Nanobody substitutions against a plasmid-related protein from Halomonas

Target sequence: MKDTKLSLEESLLNKYGPLLTMPQLADLLHRSPDGLRIALQSRQPYTEEINKAKLKIGRRVYFRASQIAELLNSDRLCGDRG

Starting nanobody, numbered sequentially along the chain: QVQLVQSGGGLVQAGGSLRLSCAASVRISSIVTMGWYRQAPGKQRELVADIVGKSLIFYADSGKGRFTISRDNAKNTVYLQMNRLKPEDTAVYYCHAYDPLDPERSAWGQGTQVTVSS

Structure prediction before any mutation:
């Protein structure tokens, strides 16, 4: 039973795990991985918030699912800090 | 099954503005990507803009700088403000909801005609 009452964090953990790869984040956001990578290079408030969830392990880039869930639930995502 | 109800299209002269609305019949999680696509006669449906959450936004080049997407998650509604409309913007506009956690619950709206006369 998956519905809007499960926490977003629990839903992301079930689908992707605790760390999202760039392709997984792109899937979540309905974008190509290259398109997302390019967008995240911009210095916009929303990209800065997403990049705060970024974690490098060796050469690989990941995004913390808990922080992505928090950002997606926020009314302030991308607009509050610009 | 999610149903998307569109409104706000119509006929407008070049340089004018229109606001499109798309309301979901049920509550839509903020993880769902809401987007606007358009299809002109003889062309394939193309992305115009989409939004995840309240403000994570991408615009296609065709409307960049003229179109603004926004979303009211409490009302399960997404909007497309279209300014400085051109005859080339004439198309049927479709709202789309993509649920990455359950792609089978993704849905298209019925479409609304936007006609821009020169």
């Amino acid at each position: 039973m998956k519905d809007t009452k499960l926490s977003l964090e629990e839903s992301l953990l079930n689908k992707y795990g605790p760390l999202l790869t760039m392709p997984q984040l792109a899937d979540l956001l309905h974008r190509s991985p290259d398109g997302l990578r390019i967008a995240l290079q911009s210095r916009q408030p929303y990209t800065e918030e997403i990049n705060k969830a970024k974690l490098k392990i060796g050469r690989r880039v990941y995004f913390r699912a808990s922080q992505i869930a928090e950002l997606l639930n926020s009314d302030r995502l991308c607009g509050d800090r610009g | 099954q999610v149903q998307l109800v569109q409104s706000g299209g119509g006929l407008v002269q070049a340089g004018g503005s229109l606001r499109l609305s798309c309301a979901a019949s049920v509550r839509i999680s903020s993880i769902v990507t809401m987007g606007w696509y358009r299809q002109a006669p003889g062309k394939q449906r193309e992305l115009v803009a989409d939004i995840v959450g309240k403000s994570l936004i991408f615009y296609a080049d065709s409307g960049k700088g003229r179109f603004t997407i926004s979303r009211d998650n409490a009302k399960n509604t997404v909007y497309l403000q279209m300014n400085r409309l051109k005859p080339e913007d004439t198309a049927v506009y479709y709202c789309h909801a993509y649920d990455p956690l359950d792609p089978e619950r993704s849905a298209w709206g019925q479409g609304t005609q936007v006609t821009v006369s020169s």

All structures and outcomes here are computed predictions, and none has been confirmed by experiment.

Problem. The starting nanobody is our baseline. Its G53 in CDR2 grazes target L72, while P100 in CDR3 rests on target L28 and makes a backbone hydrogen bond to K15. Do G53S and P100I together compromise recognition?

Solution. Yes, predicted recognition suffers, and the baseline stays. The model cannot place the variant confidently. Crowding at 53 or loss of proline's rigidity could be responsible, but this round cannot separate them.

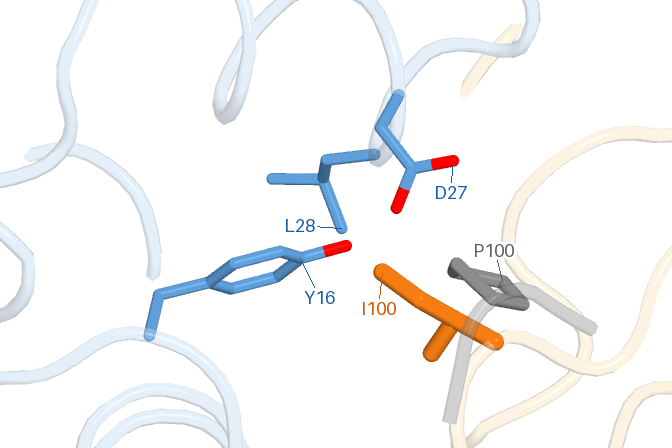
P100I on the earlier pose near target Y16, D27 and L28, with old side chains gray, new ones orange and target residues blue. Only one of the repeated predictions is pictured each time, with dashes for its possible hydrogen bonds; the discussion ignores those that don't recur across predictions.

Problem. We introduce I28Y in CDR1, where the isoleucine has no stable target contact. What happens to binding?

Solution. Predicted binding stays put, and so does the baseline. The tyrosine finds no partner either, which may explain the tolerance, although nanobody S55 and L56 lose some contacts.

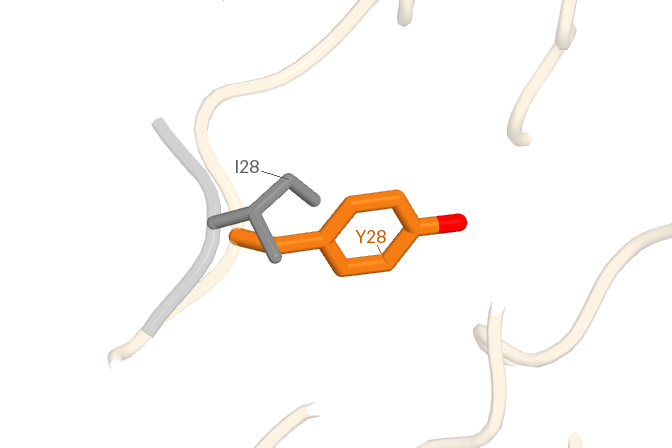
I28Y, with no target residue close enough to show.

Problem. R27 in CDR1 also lacks a steady partner. Report the expected outcome of R27H.

Solution. It is likely comparable to the baseline, which we keep. Histidine only brushes target K5, probably too lightly to matter.

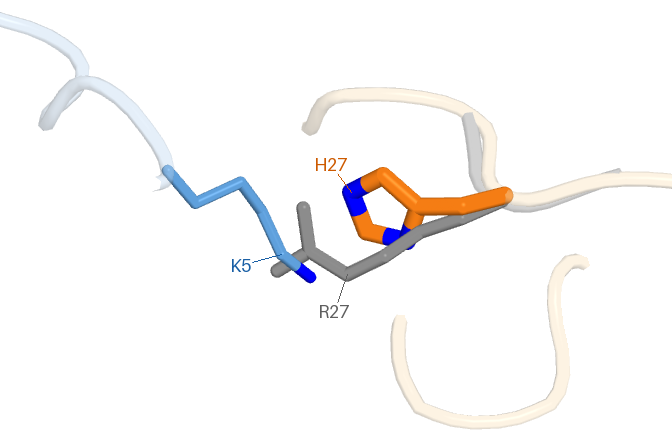
R27H on the variant's pose, beside target K5.

Problem. S55 in CDR2 hydrogen bonds to the backbone of target L77 and C78 and lies against C78. Is the S55G variant a stronger or weaker binder?

Solution. Neither: it is predicted to be on par, and is not adopted. Glycine loses those bonds and just skims target Y46 and L77, so the bonds seem dispensable in this design.

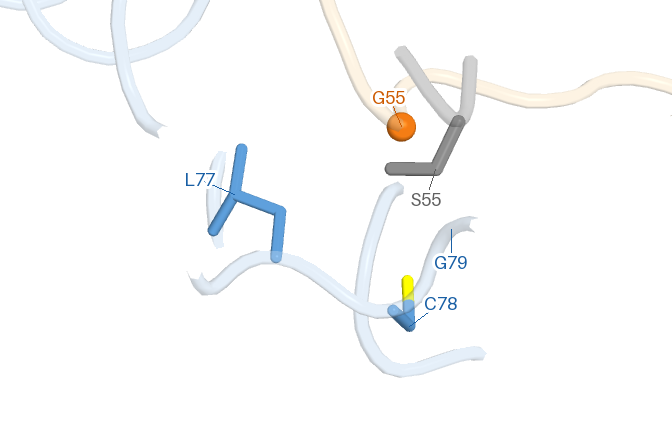
S55G near target L77, C78 and G79.

Problem. Nanobody G53 lies near target L72, and L101 in CDR3 leans on target S11 and K15. Do G53H and L101R together compromise recognition?

Solution. Yes, predicted recognition declines, and both are dropped. No reliable pose emerges. Histidine adds bulk and arginine brings positive charge near target K15, so either could be at fault.

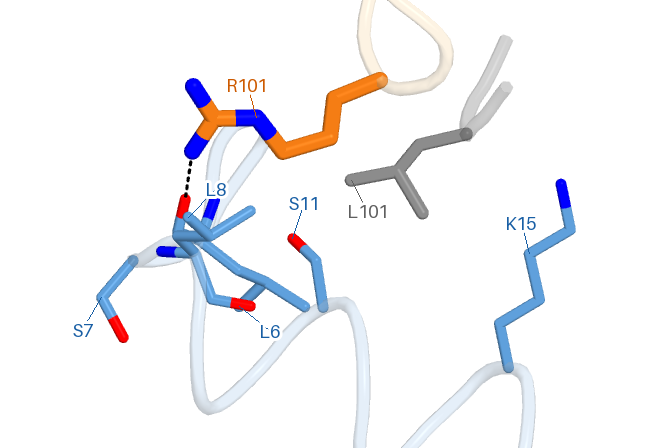
L101R among target L6, S7, L8, S11 and K15.

Problem. We introduce G53D alone, at the glycine that grazes target L72. What happens to binding?

Solution. Predicted binding decreases, so the baseline holds. The pose is again uncertain, but this time position 53 alone is responsible. It may lack room for a side chain, or need a backbone shape that favors glycine.

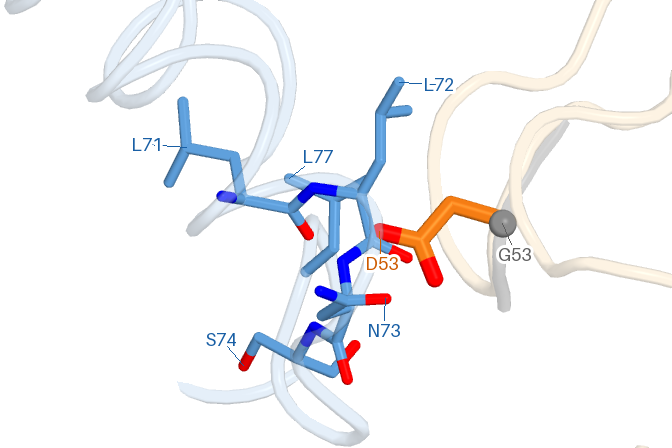
G53D on the earlier pose, near target L71, L72 and N73.

Problem. Nanobody R27 has no steady contact, whereas L56 in CDR2 nestles against target L29, Y46 and I50. Report the expected outcome of R27Y with L56W.

Solution. The pair is likely comparable to the baseline and is not kept. With no trustworthy pose, this is weak evidence that tryptophan fits at 56.

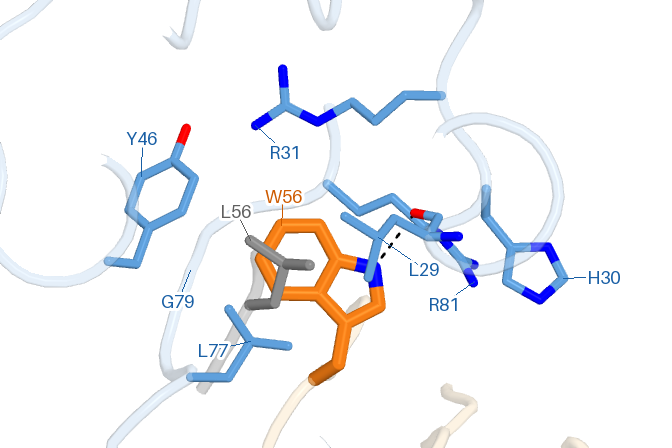
L56W near target L29, R31 and Y46.

Problem. Nanobody L101 touches S11 and K15 on a target helix. Is the L101W variant a stronger or weaker binder?

Solution. It is predicted to be stronger and becomes the baseline. The pose shifts, and tryptophan covers target L8, S11, L12, K15 and L28 while hydrogen bonding to the S11 backbone. Its broad ring probably buries hydrophobic surface that leucine could not reach. Elsewhere, nanobody F58 gains target Y46, while I31 leaves target L8 and L56 leaves target L29.

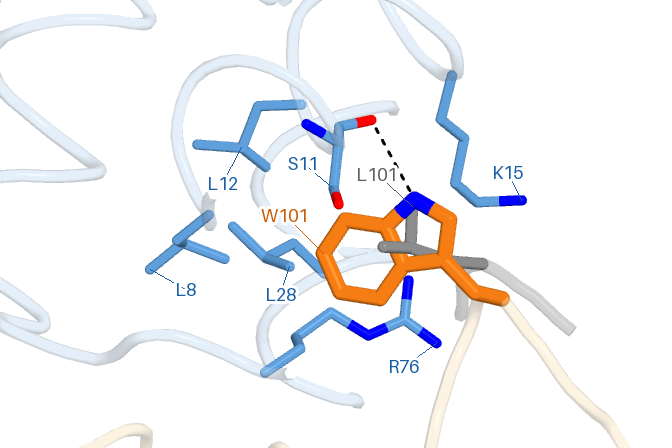
L101W against target L8, S11, L12, K15 and L28.

Problem. In this baseline, nanobody S55 has no steady target contact. Does S55G compromise recognition?

Solution. No, predicted recognition is essentially unaffected, and we keep serine. Glycine makes no lasting contact either. Nanobody F58 picks up target A39 and Q44, and the backbone of nanobody Y59 bonds to Q44, without evident benefit.

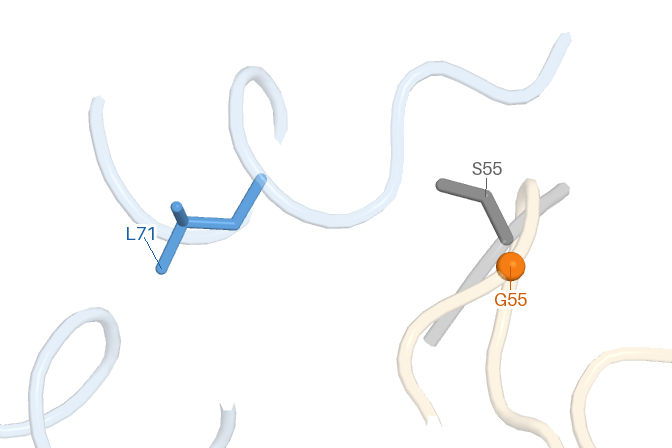
S55G beside target L71.

Problem. K54 in CDR2 shares a backbone-to-backbone hydrogen bond with target L72 and rests against N73. We introduce K54Y. What happens to binding?

Solution. Predicted binding decreases, and lysine stays. Tyrosine keeps the backbone bond but loses N73, and nanobody I31 displaces W101 from target L8. The flexible lysine may suit this edge better than a rigid ring.

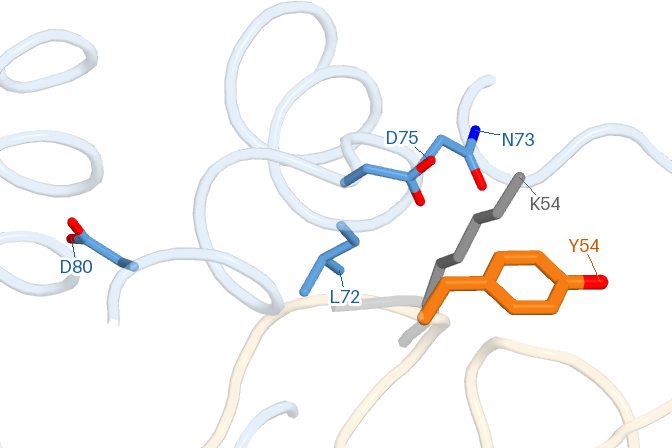
K54Y near target L72, N73, D75 and D80.

Problem. Nanobody W101 spans the patch around target L12, while R105 in CDR3 has no stable partner. Report the expected outcome of W101L with R105N.

Solution. Binding is likely impaired, so the baseline stands. The pose moves, leucine reaches only target S11 and K15, and asparagine makes no steady contact. Losing the ring is the probable cause, given the earlier L101W result, though R105N is not tested alone.

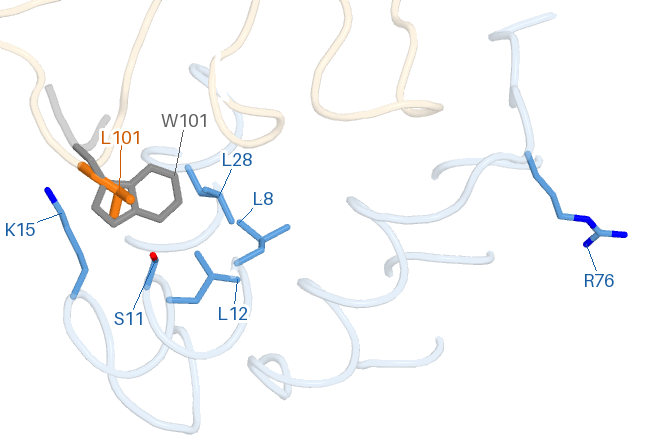
W101L facing target L8, S11, L12, K15 and L28.

Problem. D50 in CDR2 forms a salt bridge with R31 in a target loop. Is the D50N variant a stronger or weaker binder?

Solution. It is predicted to be much weaker and is discarded. The model finds no convincing pose. Asparagine is similar in size but neutral, which suggests that the charge pairing anchors the complex.

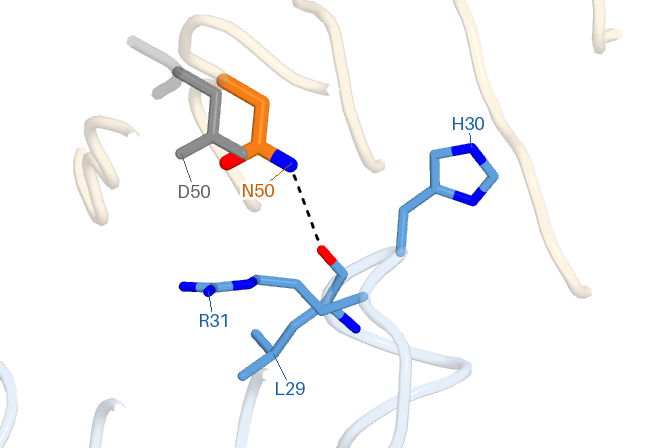
D50N near target L29, H30 and R31.

Problem. F58 in CDR2 lies against target Y46. Does F58Y compromise recognition?

Solution. No, predicted recognition improves greatly, and this becomes the baseline. Tyrosine contacts target A39, Q44 and Y46, the nanobody Y59 backbone bonds to Q44, and nanobody I31 regains target L8. The hydroxyl may suit this partly polar surface. However, S55G produced similar contacts around Q44 without a gain, so contacts do not fully explain the result.

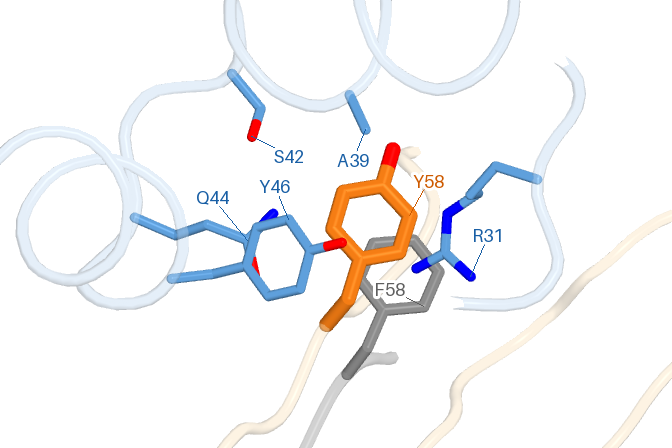
F58Y among target R31, A39, S42, Q44 and Y46.

Problem. I31 in CDR1 touches target L8 and R76, and V52 in CDR2 sits against target L72. We introduce I31L and V52A. What happens to binding?

Solution. Predicted binding increases, and both enter the baseline. Leucine has no steady contact, and alanine only grazes target L29 and L72. However, nanobody V32 now meets target L28, and framework Y37 hydrogen bonds to target H30. The pair may let neighboring residues settle closer, but neither substitution can be credited alone.

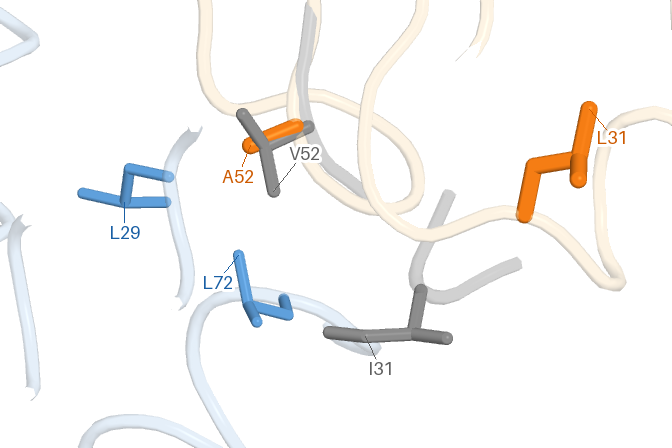
I31L and V52A on the variant's pose, with target L29 and L72.

Problem. Nanobody G53 still only skims target L72. Report the expected outcome of G53L.

Solution. Binding is likely severely impaired, and glycine stays. Leucine does reach target L29, Y46, I50 and L72, but the pose shifts. The hydrogen bonds from nanobody Y37 to target H30 and from nanobody K54 to target L72 disappear, as does the contact of nanobody L56 with target L71. As with aspartate, a side chain here seems to disrupt the loop's fit.

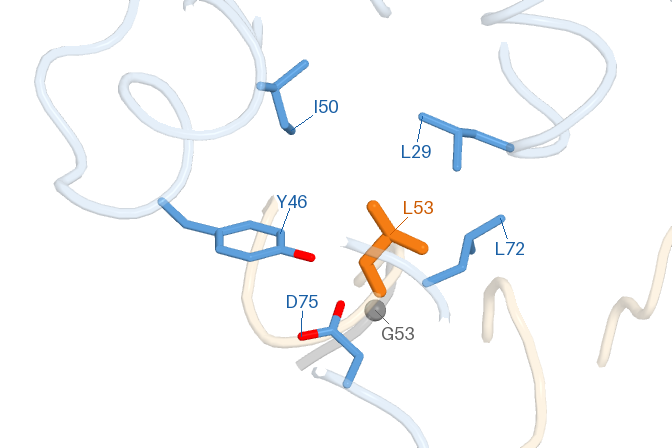
G53L on the variant's pose, among target L29, Y46, I50 and L72.

Problem. Nanobody S55 has no steady contact in the present baseline. Is the S55G variant a stronger or weaker binder here?

Solution. It is predicted to be much weaker, with no dependable pose, so serine stays. Contacts do not explain why a substitution tolerated twice now fails. Perhaps the extra flexibility matters once nearby positions 52 and 58 have changed.

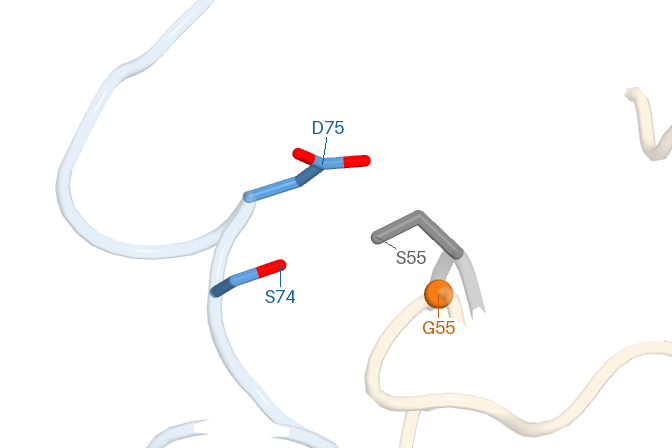
S55G on the earlier pose, near target S74 and D75.

The best design carries I31L, V52A, F58Y and L101W. It is predicted to bind far better than the start, with a confidently modelled interface.

Final sequence: QVQLVQSGGGLVQAGGSLRLSCAASVRISSLVTMGWYRQAPGKQRELVADIAGKSLIYYADSGKGRFTISRDNAKNTVYLQMNRLKPEDTAVYYCHAYDPWDPERSAWGQGTQVTVSS

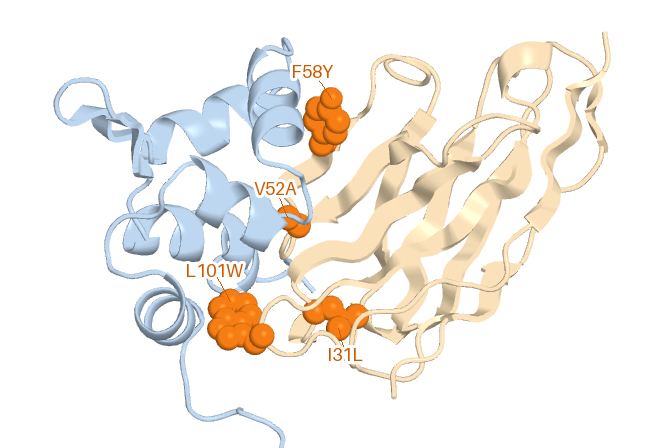
The final complex, with the target pale blue, the nanobody pale orange and substituted side chains as orange spheres.

The predictions favor tryptophan at nanobody 101 for the hydrophobic patch of target L8, L12 and L28, a negative charge at 50 opposite target R31, and tyrosine at 58 against target A39, Q44 and Y46. In the model, nanobody L56 supplies hydrophobic packing against target Y46, I50, L71 and L72. Nanobody Y37, H96 and Y98 surround target H30, with Y98 also bonding to D27, while nanobody P100 and V32 rest on target L28. These supporting residues are never varied alone.

In CDR2, the predictions favor glycine at 53, lysine over tyrosine at 54 and serine at 55, with A52 supported only alongside L31 in CDR1. They argue against neutralizing D50, shrinking W101, adding a side chain at 53, or assuming that a substitution tolerated in one design will be tolerated in the next.